Side-chain swaps in a minibinder against a Cyanovirin-N domain-containing protein

The target was a Cyanovirin-N domain-containing protein from Colletotrichum.

Target sequence: MIFRDIKVLGHFVVLCSVLNHASGQQQVSQLVQREPSVQPREFLLSCVDWGTLKDAKYNMAAYCRTTTGNWTWSVLDLNHCLVNNNGTLIAQDEGYFFLTADSCSSDNATTSWANYKCSTKAIERSGGNIDHDIDLNGVVGNDNGTLVCGSHAYKGRVLSQEQVHWSKDGIVVS

Starting binder sequence: MVDEVIEEAVREGRVLEITKEQFLELVKRILEEGGKLRYDGKVIFAWQVNGKYYIEALDEEDV

This is the structural model for those sequences.
Amino acid sequence: MIFRDIKVLGHFVVLCSVLNHASGQQQVSQLVQREPSVQPREFLLSCVDWGTLKDAKYNMAAYCRTTTGNWTWSVLDLNHCLVNNNGTLIAQDEGYFFLTADSCSSDNATTSWANYKCSTKAIERSGGNIDHDIDLNGVVGNDNGTLVCGSHAYKGRVLSQEQVHWSKDGIVVS
Amino acid sequence: MVDEVIEEAVREGRVLEITKEQFLELVKRILEEGGKLRYDGKVIFAWQVNGKYYIEALDEEDV
Repeated sequence: MIFRDIKVLGHFVVLCSVLNHASGQQQVSQLVQREPSVQPREFLLSCVDWGTLKDAKYNMAAYCRTTTGNWTWSVLDLNHCLVNNNGTLIAQDEGYFFLTADSCSSDNATTSWANYKCSTKAIERSGGNIDHDIDLNGVVGNDNGTLVCGSHAYKGRVLSQEQVHWSKDGIVVS
Repeated sequence: MVDEVIEEAVREGRVLEITKEQFLELVKRILEEGGKLRYDGKVIFAWQVNGKYYIEALDEEDV
């Protein structure tokens, strides 16, 4: 009992009842906040060391936290995540953007956004190729250590630690 | 059925609207050919623009 001066119980008991309701909300909130297994976007909240693959720039890899606090590498084919909508990169399931885009690069210099840029073509080649950026942090998420994207949570492929190496031009997967 | 739209795109010399089913089959076909599909001296492209699907055939020198 944290209220030693019970002599004012009439009013203090009413206040304790209000505090008990607040405590009940905290318990429910804590139970509701138990680790969700799927984070459908904002992968940077729980993934680090991300980049695109040197030899396949439409693939990205990242080191992502699992629900048990472990970490796993995975690779995600962004063709399942993005479309080249007549020169503009936007999030869309099964867009296969890379059939009409090239010269893609990634920039992981910040921890709050994940810049991805390609040279995109327009239908009938109107306007030629142009550079377009997209923030992959608005597209890609983490499902228990594995990269995901899209409305159906398309899941990447798990990699072993030994498969992943860094180079100046991107991630190398062996 | 994808062969018919490829032939039509090459014959028509213009962008043609196709169904989602035809698009997905065309993508599969392009990937089976190593990412570049040729027919009758042209390179075949598959597009999605504003939720619609298209096929385009371009001369090799224009690609």

All structures, and the direction of every change in binding, were computed rather than measured.

The first design swapped two binder residues, Asn50Ser in a loop and Glu56Arg in the second strand. Asn50 had hydrogen-bonded to target Asn85 through both side chain and backbone, and Glu56 to the backbone of target Glu124. The pair was predicted to diminish binding greatly. No reliable complex emerged, possibly because serine was too short or because arginine could not replace a hydrogen-bond acceptor.

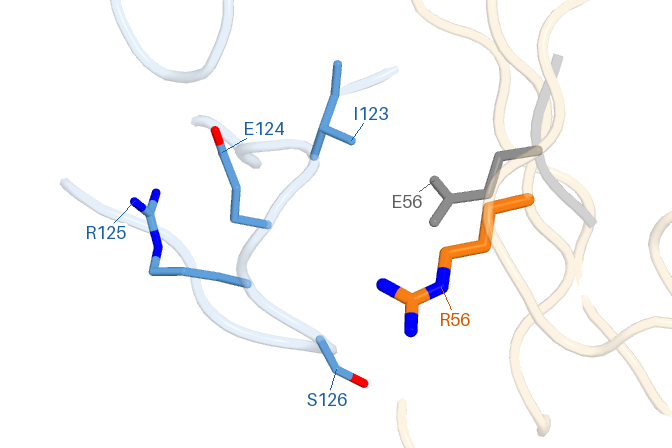
Glu56Arg near target Ile123, Glu124 and Arg125, with the old side chain gray, the new one orange and target residues blue. The close-ups each come from a single predicted structure, whose polar contacts are dashed; the text counts only contacts that most of the models share.

The second design combined Val15Ile, Leu24Phe and Glu56Arg. Loop residue Val15 had rested against target Ile123 and Glu124, while Leu24, in the second helix, had grazed target Tyr96. The calculation disfavored this combination and left its placement uncertain. The recurring charge reversal was a plausible cause, although either bulkier residue could have contributed.

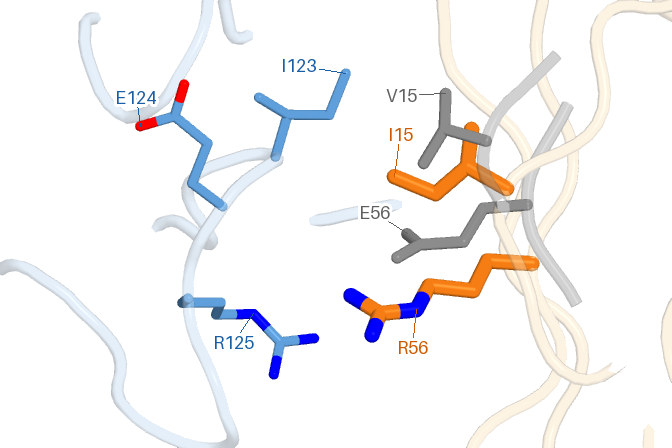
Val15Ile and Glu56Arg beside target Ile123, Glu124 and Arg125.

Phe45Gln and Trp47Tyr altered the starting binder's first strand. Phe45 had brushed target Leu99 and Thr100, and Trp47 had covered target Thr100, Lys121, Ala122 and Ile123. Predicted binding was essentially unchanged, and the swaps were not kept. Gln45 made only glancing contacts, while Tyr47 retained target Thr100 and Ile123, suggesting that a smaller ring could supply the essential packing.

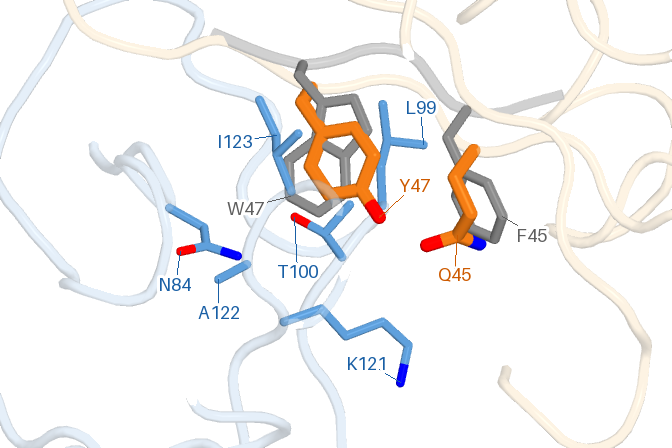
Phe45Gln and Trp47Tyr among target Leu99, Thr100, Lys121 and Ile123.

Next, Asn50Val accompanied Glu56Arg, replacing the side chains bonded to target Asn85 and the Glu124 backbone. By the model, this design was much less likely to bind. It had no dependable pose. Valine's side chain cannot form hydrogen bonds, so both polar links may have been lost.

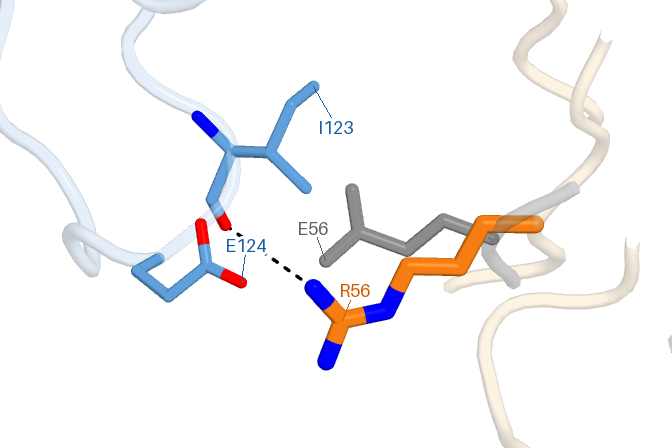
Glu56Arg with target Ile123 and Glu124.

Ala46Gly and Asn50Tyr changed a first-strand residue lightly touching target Thr100 and the loop partner of target Asn85. These swaps were predicted to diminish binding, and the binder could not be placed with confidence. Glycine may have loosened the strand, or tyrosine may have fitted poorly where a small amide had been.

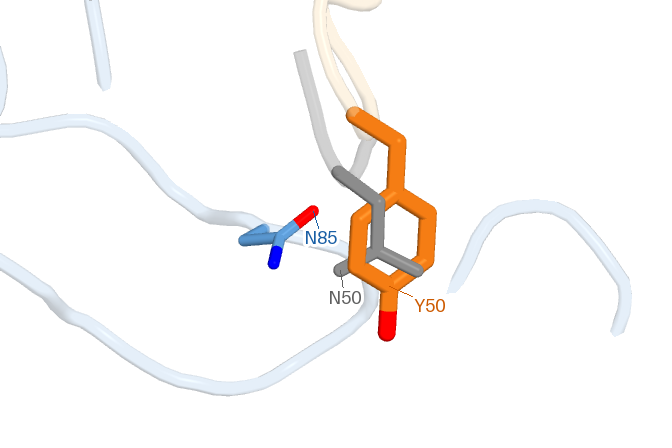
Asn50Tyr next to target Asn85.

The sixth design carried Val49Trp and Asp62Ile. Val49, in the first strand, had lain against target Asn86, and loop residue Asp62 had made a backbone hydrogen bond to target Arg125. The calculation strongly disfavored the pair. Crowding by the large indole was one possible reason, but no trustworthy structure was available to show it.

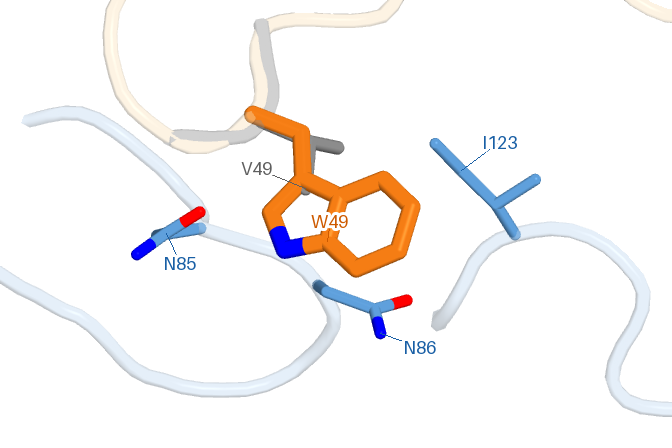
Val49Trp near target Asn85, Asn86 and Ile123.

Val27Ala, Val49Ala and Leu58Phe came together. Val27, in the second helix, had contacted target Tyr96 and Leu99; the strand residues Val49 and Leu58 had met target Asn86 and Arg125, respectively. The model rated this design less likely to bind and gave it no clear pose. Trimming two valines probably removed useful nonpolar surface, though the phenylalanine could also have mattered.

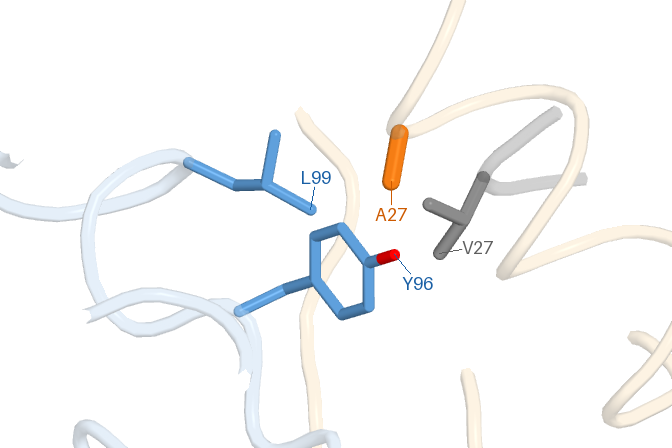
Val27Ala facing target Tyr96 and Leu99.

In the eighth design, Phe23Val was paired with Glu56Ile. Phe23, in the second helix, had skimmed target Glu94 and Tyr96, while Glu56 had bonded to the target backbone at Glu124. A large drop in binding was predicted, with no credible arrangement of the complex. Isoleucine's inability to accept that hydrogen bond offered one explanation.

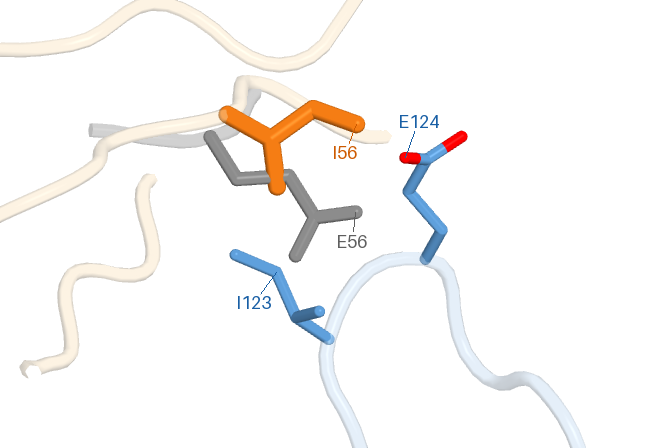
Glu56Ile, overlaid on the starting pose, beside target Ile123 and Glu124.

Gln48Gly and Leu58Lys changed one residue in each strand. Gln48 had leaned on target Val83 and hydrogen-bonded to target Gln92 and the backbone of Glu94 and Gly95; Leu58 had touched target Arg125. This design was heavily disfavored by the calculation, and its pose was unresolved. Glycine presumably erased the polar network, while lysine may have repelled the arginine.

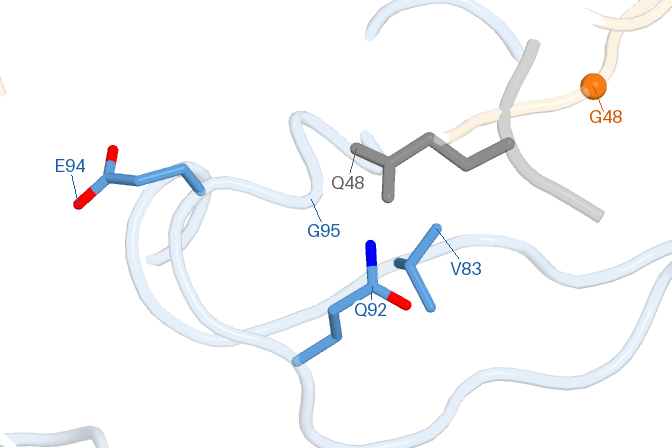
Gln48Gly with target Val83, Gln92, Glu94 and Gly95.

Glu56Val and Asp62Glu replaced the hydrogen-bonding partners of target Glu124 and Arg125. Together they were predicted to diminish binding, so the starting binder remained the best design so far. Glu62 formed a salt bridge with target Arg125, and binder Phe45 and Trp47 gained contacts with target Lys121. Val56, however, had no stable partner, and binder Val15 lost target Glu124. The losses around Glu124 apparently outweighed the gains.

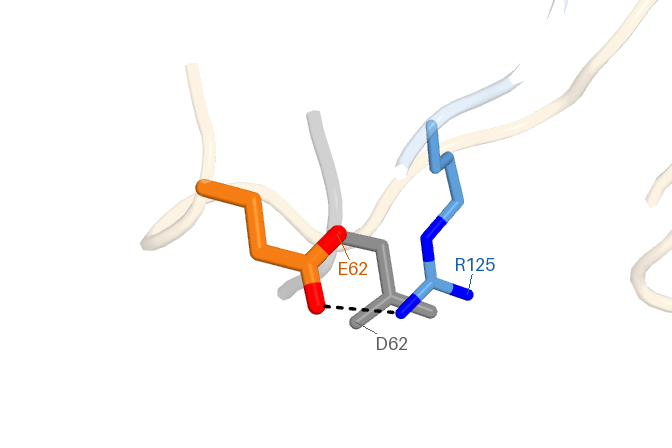
Asp62Glu beside target Arg125.

The eleventh design introduced Arg29Gln and Trp47Ile. Arg29, in the second helix, had made no lasting contact, whereas Trp47 had spanned target Thr100 and Lys121 through Ile123. The calculation favored the pair, making this the best design so far. The binder shifted, with Gln29 meeting target Cys16 and Ile47 keeping target Lys121 and Ile123. Binder Arg14 gained a salt bridge to target Glu124, and binder Leu16 and Gln22 reached target Ile6 and Val13, although some contacts, including that of Leu58 with target Arg125, disappeared. The benefit may have come from repositioning and could not be assigned to either swap.

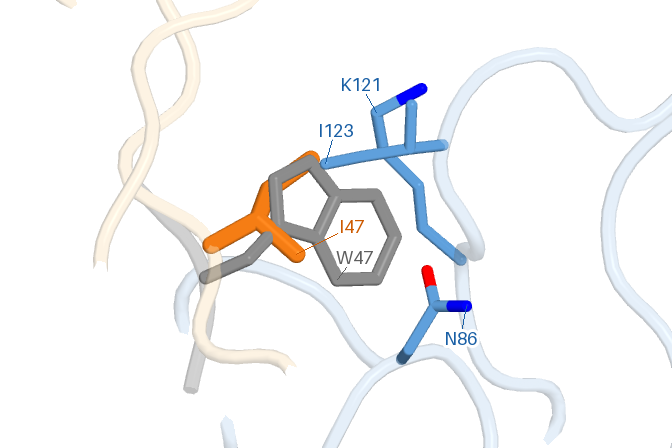
Trp47Ile near target Asn86, Lys121 and Ile123, with the old binder overlaid on the new pose.

On that background, Arg14Ile and Glu56Asp were tried. Loop residue Arg14 had paired with target Glu124. Glu56 had formed a salt bridge with target Lys121, touched Ile123 and bonded to the Glu124 backbone, despite that residue's like charge. Binding was predicted to diminish sharply, and no reliable pose was found. Isoleucine removed a complementary charge, and aspartate, though still acidic, may have lacked glutamate's reach.

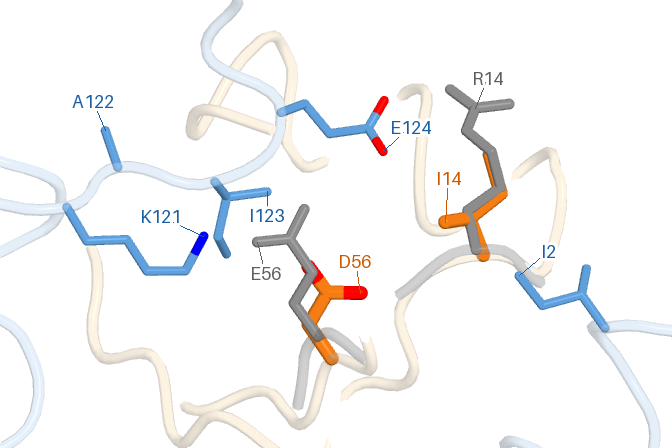
Arg14Ile and Glu56Asp, overlaid on the earlier pose, near target Lys121, Ile123 and Glu124.

Leu31Tyr and Tyr39Arg followed. Leu31, in the second helix, had sat against target Tyr96 and Leu99, and loop residue Tyr39 against target Val8 and Leu9. The swaps were predicted to boost binding greatly, and both were carried forward. The binder moved again, leaving Tyr31 just grazing target Phe98 and Arg39 without a steady partner. Binder Val2, Arg14 and Phe23 gained packing against target Asn86, Glu124 and Leu99, respectively, while contacts with target Ile6 and Val13 were lost. The new side chains' own contacts did not explain the gain, which may have reflected a better overall fit.

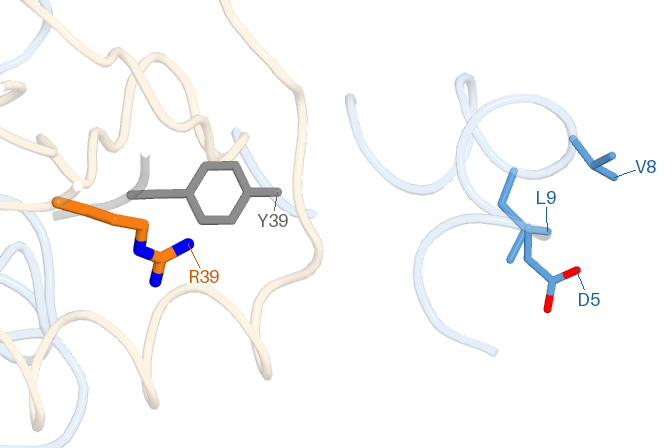
Tyr39Arg with target Asp5, Val8 and Leu9.

The fourteenth design added Arg14Asn and Val27Ile. Arg14 had held its salt bridge to target Glu124, and Val27 had nestled among target Tyr96, Phe98 and Leu99. By the model, the result was far less likely to bind, and its orientation was uncertain. Neutral asparagine could not preserve the ion pair, and even one extra carbon may have crowded the hydrophobic patch.

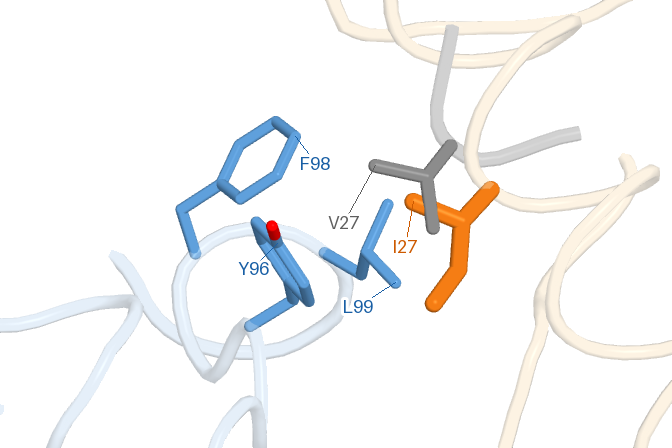
Val27Ile among target Tyr96, Phe98 and Leu99.

Leu24Lys, Val27Phe and Phe45Met were then made in the best design so far. Leu24 had lightly touched target Tyr96, at the edge of the patch occupied by Val27, and Phe45 had lain against target Lys121. The calculation strongly disfavored the trio and produced no convincing complex. A bulky ring in the patch, a charge beside it or the loss of a flat surface against the lysine could each have been responsible.

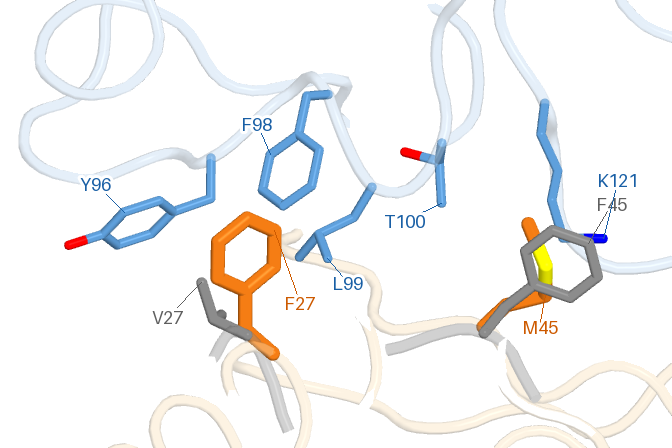
Val27Phe and Phe45Met, overlaid on the earlier pose, with target Tyr96, Phe98, Leu99 and Lys121.

Another design combined Ile30Thr, Phe45Tyr and Ile47Phe. Ile30, in the second helix, had contacted target Phe98 and Leu99, while Phe45 and Ile47 had met target Lys121 and Ile123, respectively. A boost in binding was predicted, and this became the best design so far. Thr30 kept the same partners, Tyr45 added target Thr100, and Phe47 covered target Thr100, Lys121, Ala122 and Ile123. Binder Tyr31 gained a hydrogen bond to target Asp77, and binder Val5 and Phe23 reached target Glu124 and Tyr96, although Asn50 lost its backbone bond to target Asn85. Broader aromatic packing plausibly helped, but no swap was tested alone.

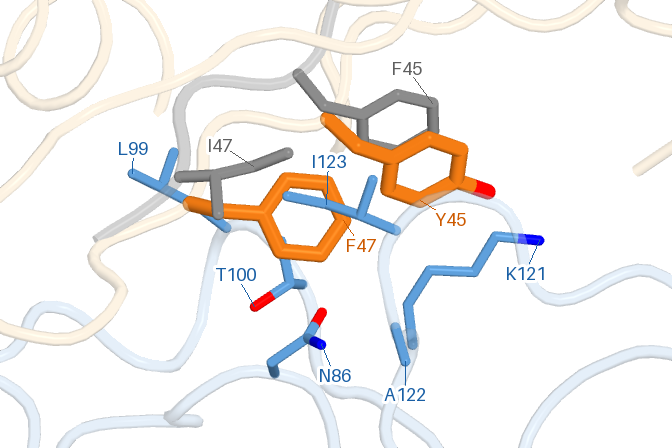
Phe45Tyr and Ile47Phe against target Thr100, Lys121, Ala122 and Ile123.

The seventeenth design applied Phe47Ile and Asn50Tyr, replacing that ring and the amide bonded to target Asn85. It was much less likely to bind, by the model, and was not kept. Ile47 touched target Asn86, Thr100 and Ile123 but not Lys121 or Ala122, and Tyr50 made only a backbone hydrogen bond to target Asn85. The binder's first helix also lost contacts with target Ile123 and Glu124. Because Ile47 had appeared in favored designs, losing the amide was a reasonable suspect, perhaps compounded by reduced packing.

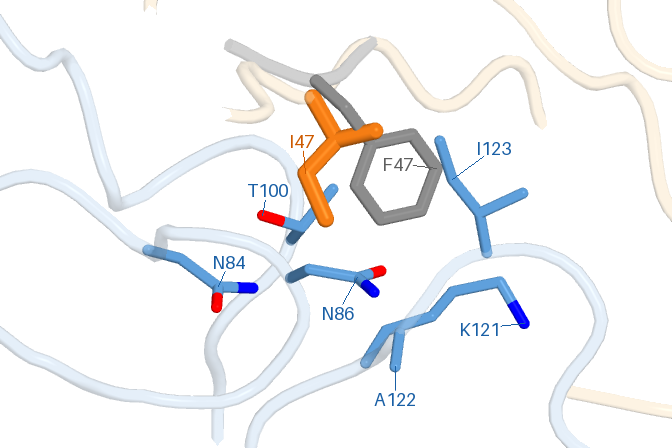
Phe47Ile near target Asn86, Thr100, Lys121, Ala122 and Ile123.

The best design overall was the sixteenth, which differed from the start by Arg29Gln, Ile30Thr, Leu31Tyr, Tyr39Arg, Phe45Tyr and Trp47Phe. The calculation strongly favored it over the starting binder, and its interface was modelled with confidence.

Final binder sequence: MVDEVIEEAVREGRVLEITKEQFLELVKQTYEEGGKLRRDGKVIYAFQVNGKYYIEALDEEDV

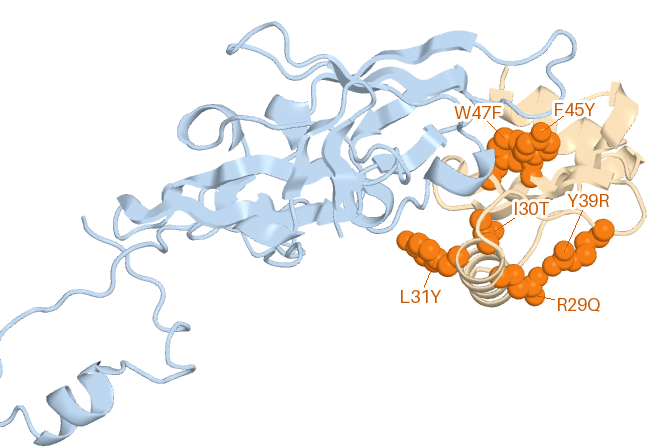
The whole final complex, with the target pale blue, the binder pale orange and side chains that differ from the start as orange spheres.

Taken together, the predictions favored a binder that covered two largely nonpolar target patches. Target Tyr96, Phe98 and Leu99 were met by compact side chains at binder positions 27 and 30, flanked by Phe23 and Tyr31, the latter also hydrogen-bonding to target Asp77 and Asn79. Target Thr100 and Lys121 through Ile123 were best served by aromatic rings at binder positions 45 and 47, although position 47 accepted several side chains. Around these patches, the favored designs kept the amides of Gln48 and Asn50 for target Gln92 and Asn85, a small hydrophobic Val49 for target Asn86, and both a positive Arg14 and a full-length Glu56 for the side chain and backbone of target Glu124.

The predictions argued against replacing binder Glu56 or Asn50, resizing Val27 or Val49, neutralizing Arg14 and removing the Gln48 side chain. Every design carried several swaps, so these preferences remained inferences, best supported at positions 50 and 56, where varied replacements were repeatedly disfavored.